# Antibody designs against a bacterial DUF465 domain-containing protein

Target: MENYSAEHNELVNQLRALYKKHRELDNFIVQRYNEYAPNEEIVRLKTKKLWYKDEIHRLETNLRTLA

Starting antibody Fv, numbered sequentially along each chain: VH: QVQLQESGPGLVAPSQSLSITCTVSGFSLTSSSFNWVRQPPGKGLEWLGMIFYKGDTYYNSALKSRLSISKDNSKSQVFLKMNSLHTDDTARYYCAREKAFLMYYWGQGTTLTVSS VL: DIVLTQSPASLSASVGETVTITCRASGNINSLDAWYQQKQGKSPQLLVYSDPYLADGVPSRFSGSGSGTQYSLKINSLQPEDFGSYYCQHDDLFTVTFGGGTKLEIK

Predicted structure:
């Protein structure tokens, strides 16, 4: 009877979604760079990537405190 | 239990200003970002702006000159202020808390009617 | 300035049918961030996020998909509780954009 709480399962799904979004954004930045996107756009995308990284860290910390 | 409850004046005359309060319970304001969204009667959702958990604010570009979002951590309240009201600002106003960059928790909304 | 155009604006369907709602972005986006459901007289609720993840309590008959400028929400085997309005959302650093909405009505 190994049953994780609804809170635990929700955090895991949110982390999986954030990992996916972070990887997709990383690939998208490379694509836009190769397409000669304006520097302002590249900076905005990289800023958003940092936001994902920070949120991933926050959720990973929350998950550890539930364990 | 996470709860968001909007409260405002209900009815306001054109050209006046609006202040709507979102009262928050069940979590800390310093760890969450909040969005304001409105919905005119019979129409879709329109994002107004947000306050990021680090304090930065961002606004719908079409409305930016009339909007101000702030919070008071000690009162657990998030505020929306809008100046120079028009009848087109008649709508239901929602606050929504972000979780993992998603509007996961929504208040019930409060109705604003702008009329003479 | 990404604009999201949903189609159809309204849709009539019967219980048990499968429907698809589309959301088109005015320019290439990394991915669609969310779909929301709003039942009449209620607040919006998160339904699908970052394809294919379902919000807590959302049944598996809902699914999101798409890439580039074209995204869709599919609802298999419609139930009475699925009727209402649906909104797609894209999130940029400095703006959040909703689609215009799709009203799903009982036939």
């Amino acid at each position: 009877m190994e049953n994780y709480s609804a809170e635990h399962n929700e955090l895991v799904n949110q982390l999986r979604a954030l990992y996916k979004k972070h990887r997709e954004l990383d690939n998208f930045i490379v694509q836009r760079y190769n397409e000669y996107a304006p520097n302002e756009e590249i900076v905005r995308l990289k800023t958003k990537k940092l936001w994902y990284k920070d949120e991933i860290h926050r959720l990973e910390t929350n998950l550890r405190t539930l364990a | 239990q996470v709860q968001l409850q909007e409260s405002g004046p209900g009815l306001v005359a054109p050209s006046q200003s609006l202040s709507i309060t979102c009262t928050v319970s069940g979590f800390s304001l310093t760890s969450s970002s909040f969005n304001w969204v409105r919905q005119p009667p019979g129409k879709g959702l329109e994002w107004l702006g947000m306050i990021f958990y680090k304090g930065d604010t961002y606004y719908n570009s079409a409305l930016k000159s009339r909007l101000s979002i702030s919070k008071d951590n000690s009162k657990s309240q998030v505020f929306l202020k809008m100046n120079s009201l028009h009848t087109d600002d008649t709508a239901r106003y929602y606050c929504a808390r972000e979780k993992a960059f998603l509007m996961y928790y929504w208040g019930q909304g409060t109705t604003l009617t702008v009329s003479s | 300035d990404i604009v999201l155009t949903q189609s159809p604006a309204s849709l009539s369907a019967s219980v048990g049918e499968t429907v698809t709602i589309t959301c088109r972005a005015s320019g290439n986006i990394n991915s669609l961030d969310a779909w929301y459901q709003q039942k009449q007289g209620k607040s919006p609720q998160l339904l699908v996020y970052s394809d294919p993840y379902l919000a807590d309590g959302v049944p598996s008959r809902f699914s999101g998909s798409g890439s580039g400028t074209q995204y869709s929400l599919k609802i298999n085997s419609l139930q009475p509780e699925d009727f209402g309005s649906y909104y797609c959302q894209h999130d940029d650093l400095f703006t959040v954009t909703f689609g215009g909405g799709t009203k799903l009505e009982i036939k």

All structures here are modeled rather than measured, so every effect on binding is a prediction.

## 1. Heavy A100N and Y104D

What happens when CDR-H3 takes both heavy A100N and Y104D?

Predicted binding is reduced relative to the starting antibody, which remains the reference. Originally, A100 packs against target Q14 and L18 and hydrogen-bonds to E55 through its backbone, while Y104 packs against and hydrogen-bonds to target E10. The mutant cannot be placed reliably, and neither mutation can be singled out.

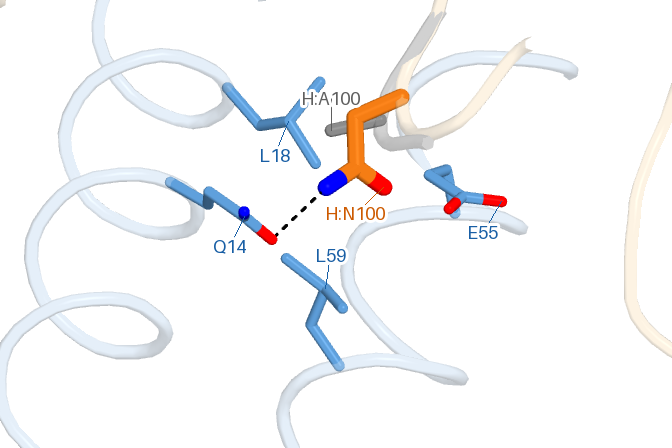
Heavy A100N near target Q14, L18 and E55, with the old side chain gray, the new one orange and target residues blue. Each close-up shows one of several predicted models, with close polar atoms joined by dashes; the text follows the consensus of the predictions, so the two can differ.

## 2. Heavy K99Y

How does heavy K99Y, also in CDR-H3, compare?

Predicted binding is essentially unchanged, so the reference stays. Tyrosine keeps lysine's packing against target Q14 and also reaches L59, with no evident benefit.

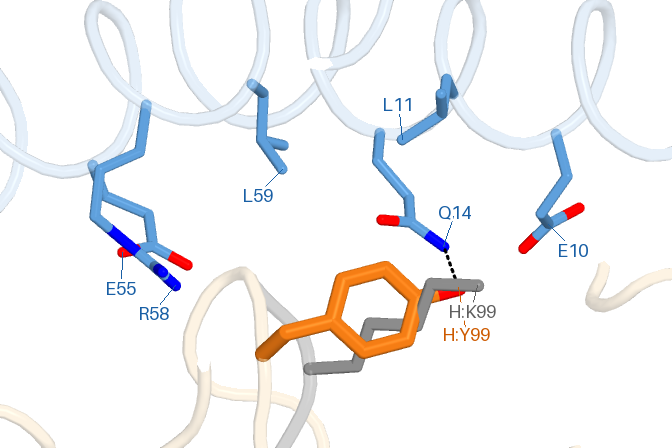
Heavy K99Y with target Q14 and L59.

## 3. Heavy K99T

What does heavy K99T do at the same position?

It improves predicted binding and becomes the reference. Threonine trades target Q14 for L59, and heavy A100 also loses Q14. Since tyrosine reaches L59 too, that contact alone cannot explain the gain; a compact side chain may simply fit better.

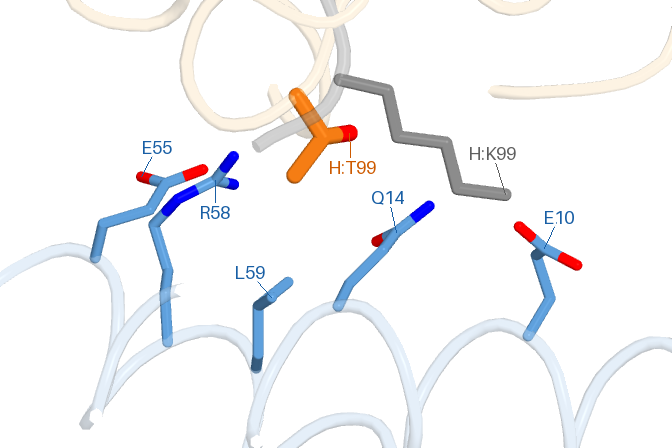
Heavy K99T with target Q14 and L59.

## 4. Light Y49H and D51T

What follows from pairing light Y49H with D51T?

Predicted binding is reduced, and the pair is dropped. In the reference, framework residue Y49 rests on target A17, and D51 in CDR-L2 makes a backbone hydrogen bond with target K20. No dependable complex emerges for the mutant, leaving the cause open.

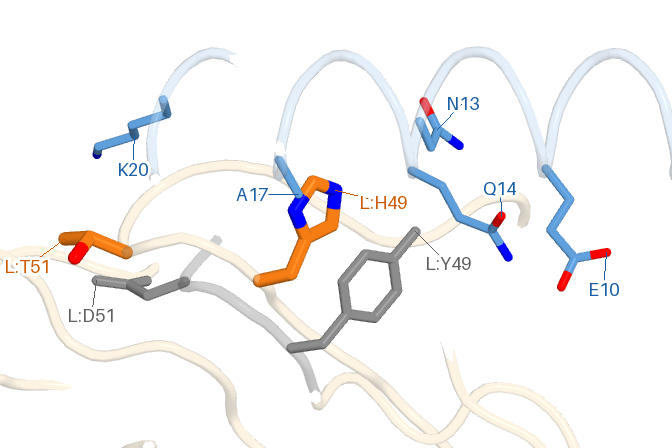
Light Y49H and D51T near target A17 and K20.

## 5. Heavy F101Y and L102I

How does CDR-H3 respond to heavy F101Y with L102I?

The pair leaves predicted binding about unchanged and is not kept. F101 lies against target W51, whereas tyrosine meets target L18, K21 and Y52. Light S31 gains a backbone hydrogen bond with target K21, and neither residue at heavy 102 makes lasting contact. The exchanges seem to balance.

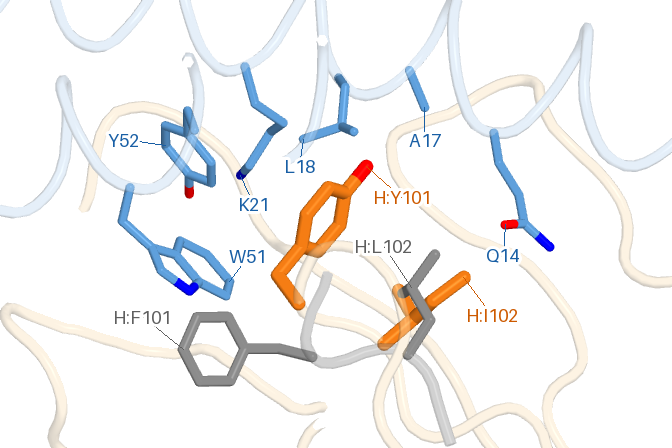
Heavy F101Y and L102I with target L18, K21, W51 and Y52.

## 6. Heavy A100L

What is the effect of heavy A100L?

Predicted binding is reduced, so alanine stays. Leucine keeps the packing against target L18 and W51 and adds Y52 and E55, but the backbone hydrogen bond to E55 disappears. The extra bulk may push the loop out of bonding position.

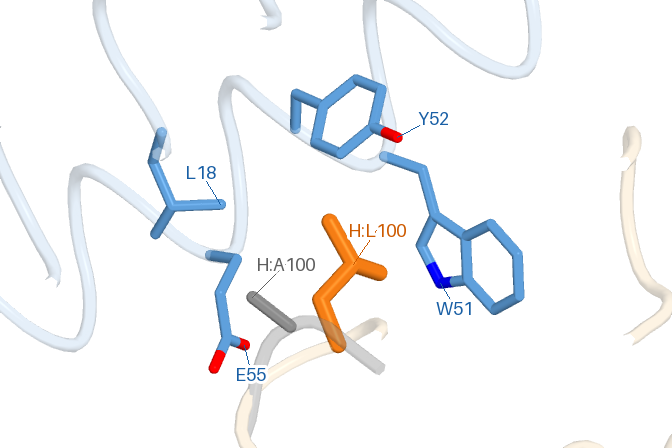
Heavy A100L among target L18, W51, Y52 and E55.

## 7. Heavy A100F

How does an aromatic ring fare there, in heavy A100F?

This mutation also reduces predicted binding and is discarded. Its model is too uncertain to show contacts, but the ring plausibly overfills alanine's space between target L18, W51 and E55.

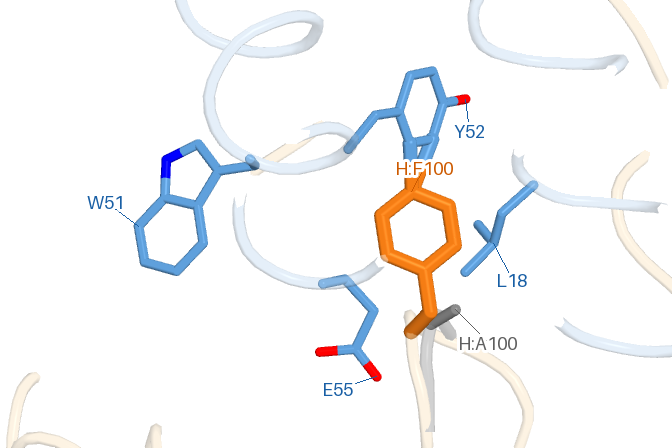
Heavy A100F near target L18, W51 and E55.

## 8. Light L93H

What does light L93H do in CDR-L3?

With histidine, predicted binding is reduced, and the reference stands. Leucine packs against target R44, T47 and K48; histidine retains only R44. The polar ring may cover the hydrocarbon parts of these side chains less well.

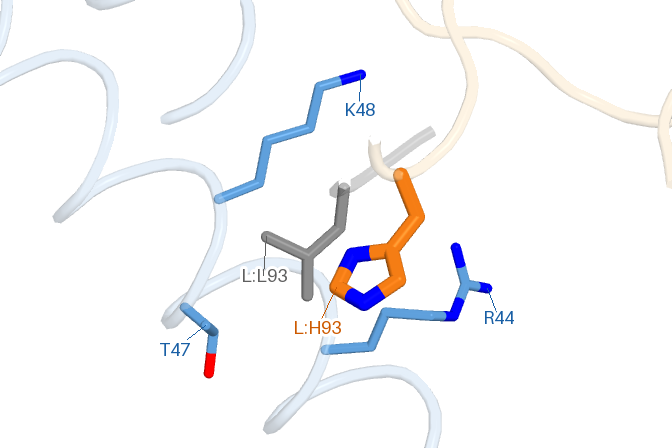
Light L93H with target R44, T47 and K48.

## 9. Light Y49L

How does the framework mutation light Y49L perform?

Predicted binding is effectively unchanged, and tyrosine is retained. Leucine preserves the contact with target A17 and adds N13, suggesting that this helix surface needs no aromatic partner.

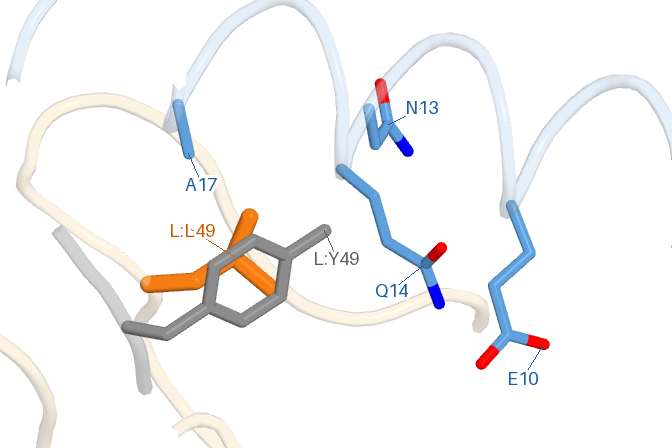
Light Y49L with target N13 and A17.

## 10. Light L93Y

What happens with light L93Y?

Predicted binding is greatly improved, making this design the reference. The antibody shifts, and position 93 exchanges leucine's packing on target R44, T47 and K48 for K21, L25, F28, L45 and Y52. Tyrosine also hydrogen-bonds to the backbone of target L25, and its own backbone bonds with K48. A large ring with a polar tip probably suits this mostly hydrophobic patch between helical segments.

Elsewhere, heavy Y53 leaves target R58 and hydrogen-bonds to D54, heavy F101 moves from target W51 to A17, and light N30 loses target F28. Heavy R97 approaches the like-charged target R58.

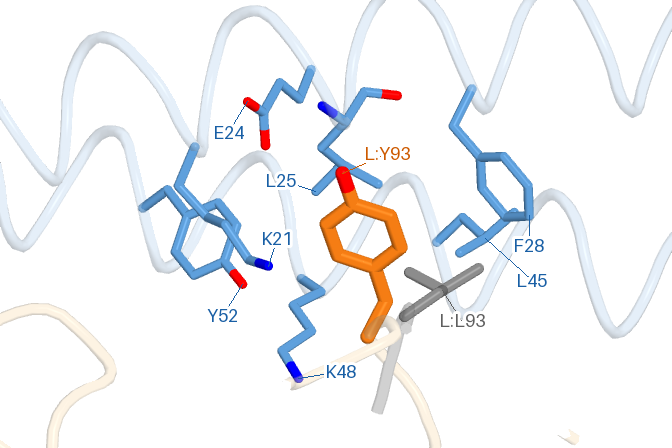
Light L93Y with target K21, L25, F28, L45 and Y52, the old binder overlaid on the new pose.

## 11. Light N30I

How does light N30I affect CDR-L1?

It reduces predicted binding and is set aside. Both side chains touch target E24, but isoleucine is probably a poorer neighbor for a carboxylate than polar asparagine. Heavy Y53 regains target R58 and heavy R97 withdraws from it, without rescuing the design.

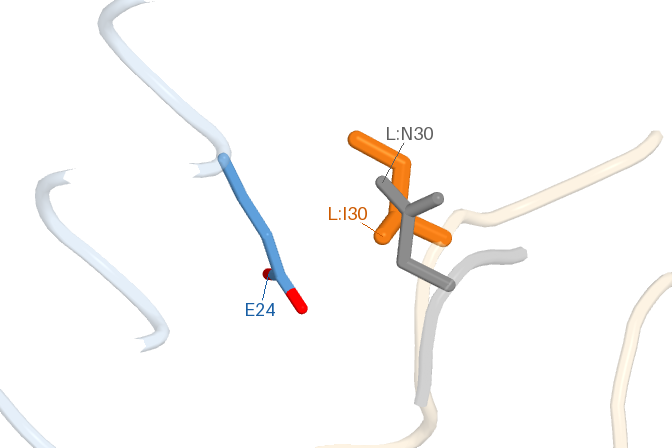
Light N30I beside target E24.

## 12. Heavy A100L and light D92L

What comes of combining heavy A100L with light D92L in CDR-L3?

Predicted binding is reduced, so neither is kept. Heavy 100 gives up target L18 and the E55 backbone bond, touching Q14 instead. Light 92 has no persistent contact either way. Design 6 points toward A100L, though D92L may contribute.

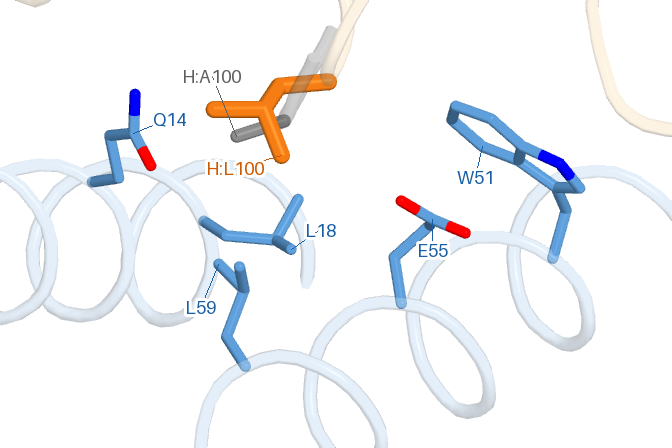
Heavy A100L near target Q14, L18 and E55.

## 13. Heavy Y104D

What does heavy Y104D do alone?

It leaves predicted binding nearly unchanged, and the reference holds. Tyrosine hydrogen-bonds to target E10 and packs against E10 and Q14; aspartate only grazes Q14. Heavy R97 also moves away from target R58, perhaps offsetting the loss. This tolerance casts suspicion on A100N in design 1, although the background differs.

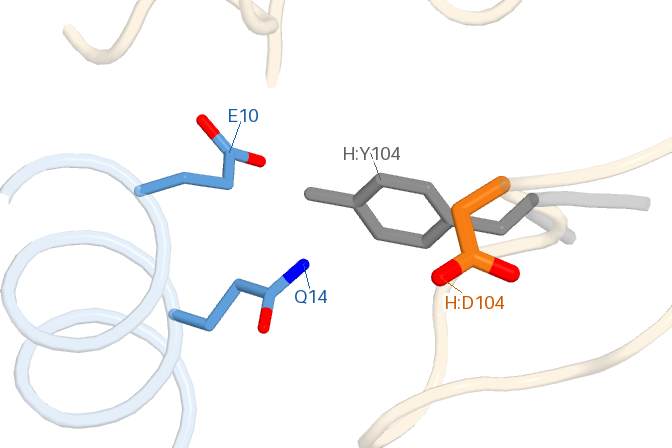
Heavy Y104D with target E10 and Q14.

## 14. Heavy F52Y and light T95P

How does heavy F52Y in CDR-H2 fare with light T95P in CDR-L3?

Together they reduce predicted binding and are dropped. Heavy 52 keeps target W51 but loses K48, while light 95 makes no sustained contact before or after. Heavy M50, Y53 and T99 gain target W51, R58 and Q14, respectively. Heavy F101 loses target A17 and K21, and heavy R97 leaves target R58. Proline might distort its loop, but the mutations are not separated.

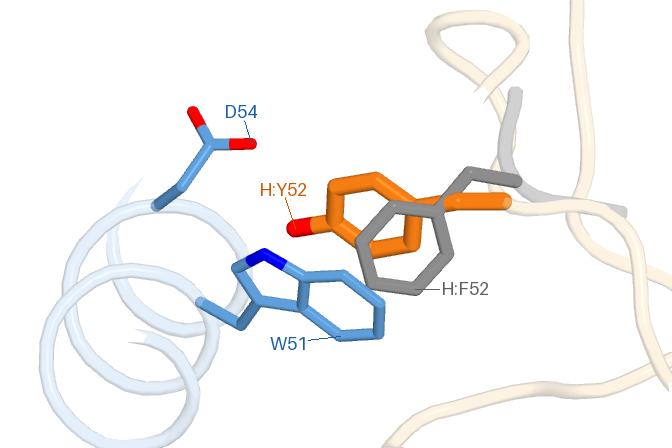
Heavy F52Y near target W51 and D54, the old binder overlaid on the new pose.

## 15. Light Y53S

What follows from light Y53S in CDR-L2?

Predicted binding is roughly unchanged, so the reference stays. Tyrosine spans target N13, R16 and A17, while serine reaches only N13. Light D51 gains packing on target K20, and light D91 loses its salt bridge to target K48. The ring appears dispensable.

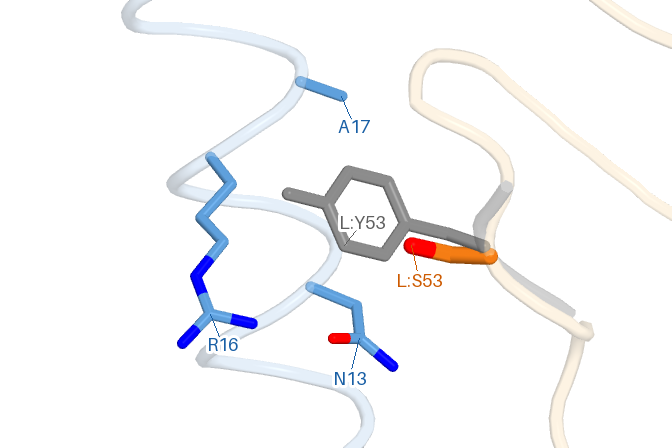
Light Y53S with target N13, R16 and A17.

## 16. Heavy F52Y and light P52S

How does heavy F52Y fare with light P52S in CDR-L2?

This pair improves predicted binding and becomes the reference. Heavy 52 again keeps target W51 and loses K48; light 52 makes no stable contact in either form. Heavy M50, Y53 and A100 gain target W51, R58 and Q14, respectively, while heavy F101 and R97 lose the same neighbors as in design 14. Such similar contacts cannot explain the opposite outcomes. The light-chain mutations may affect loop shape differently, but neither member of this pair can take sole credit.

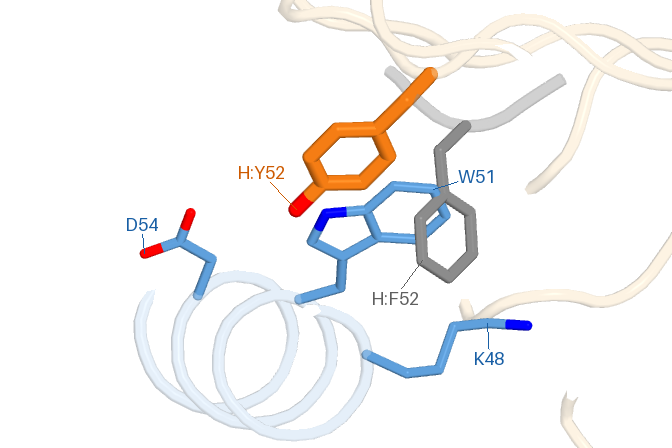
Heavy F52Y with target K48 and W51.

## 17. Heavy A100L and light V96Y

What happens when heavy A100L accompanies light V96Y in CDR-L3?

Predicted binding is sharply reduced, and both are discarded. Heavy 100 keeps target Q14 but loses L18 and the E55 backbone bond. Light 96 holds no steady contact as either residue. Heavy F101 slides from target W51 and E55 to A17 and K21, heavy M50 loses target W51, and light D91 gains packing on target K21.

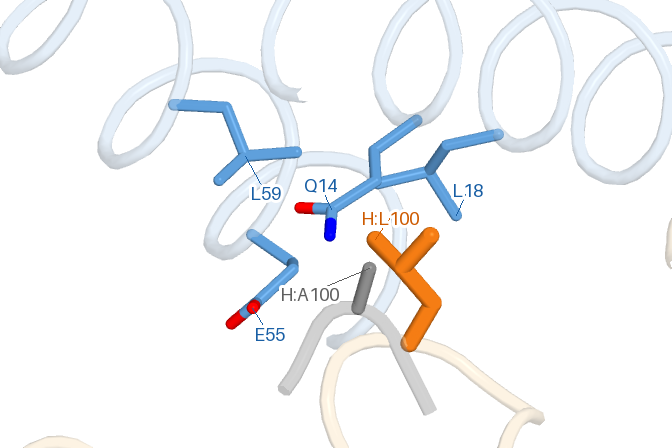
Heavy A100L near target Q14, L18 and E55.

## 18. Heavy A100L

What does heavy A100L do alone in this reference?

Again predicted binding is reduced, so alanine stays. Leucine touches target Y52 in place of Q14 and L18, and the E55 backbone bond is lost. Heavy F101 trades target W51 and E55 for K21, and light Y93 loses its hydrogen bond to target K21's backbone. The steeper drop in design 17 suggests that V96Y adds its own cost there.

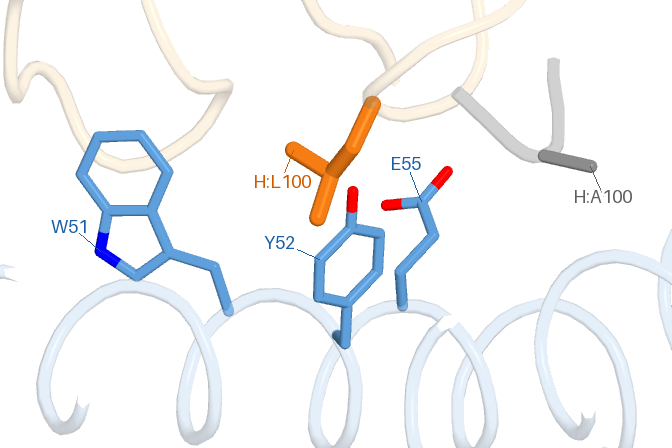
Heavy A100L near target W51, Y52 and E55, the old binder overlaid on the new pose.

## What this target wants

Design 16 is the best overall, carrying heavy F52Y and K99T with light P52S and L93Y. Its interface is confidently modeled, and its predicted binding is greatly improved over the start.

Final sequence: VH: QVQLQESGPGLVAPSQSLSITCTVSGFSLTSSSFNWVRQPPGKGLEWLGMIYYKGDTYYNSALKSRLSISKDNSKSQVFLKMNSLHTDDTARYYCARETAFLMYYWGQGTTLTVSS VL: DIVLTQSPASLSASVGETVTITCRASGNINSLDAWYQQKQGKSPQLLVYSDSYLADGVPSRFSGSGSGTQYSLKINSLQPEDFGSYYCQHDDYFTVTFGGGTKLEIK

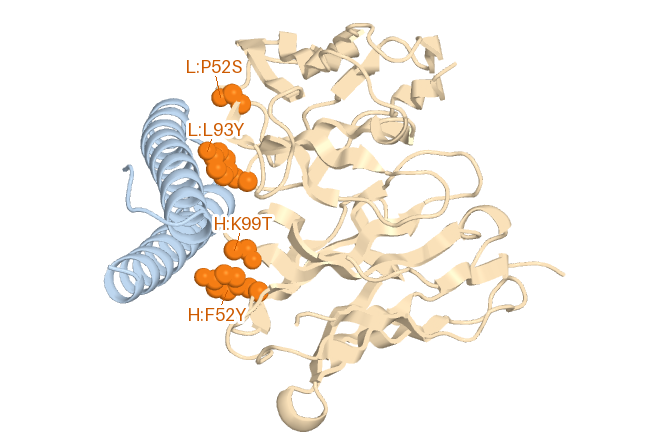
The final complex, with the target pale blue, the binder pale orange and mutated side chains as orange spheres.

Above all, the predictions favor tyrosine at light 93, packed against target L25, F28, L45 and Y52 and hydrogen-bonded to the target backbone. They favor small alanine at heavy 100, beside target L18 and bonded to E55, and compact threonine at heavy 99. Aromatics at heavy 52, 58 and 101 surround target W51. Polar asparagine suits light 30 beside target E24. Salt bridges link light D33, D51 and D91 to target K21, K20 and K48, and heavy K54 to target D54, although their individual value is not established.

Heavy 104 and light 49 and 53 tolerate the smaller residues tried singly. The predictions argue against bulk at heavy 100, histidine at light 93 and isoleucine at light 30, and suggest caution with proline at light 95 or tyrosine at light 96.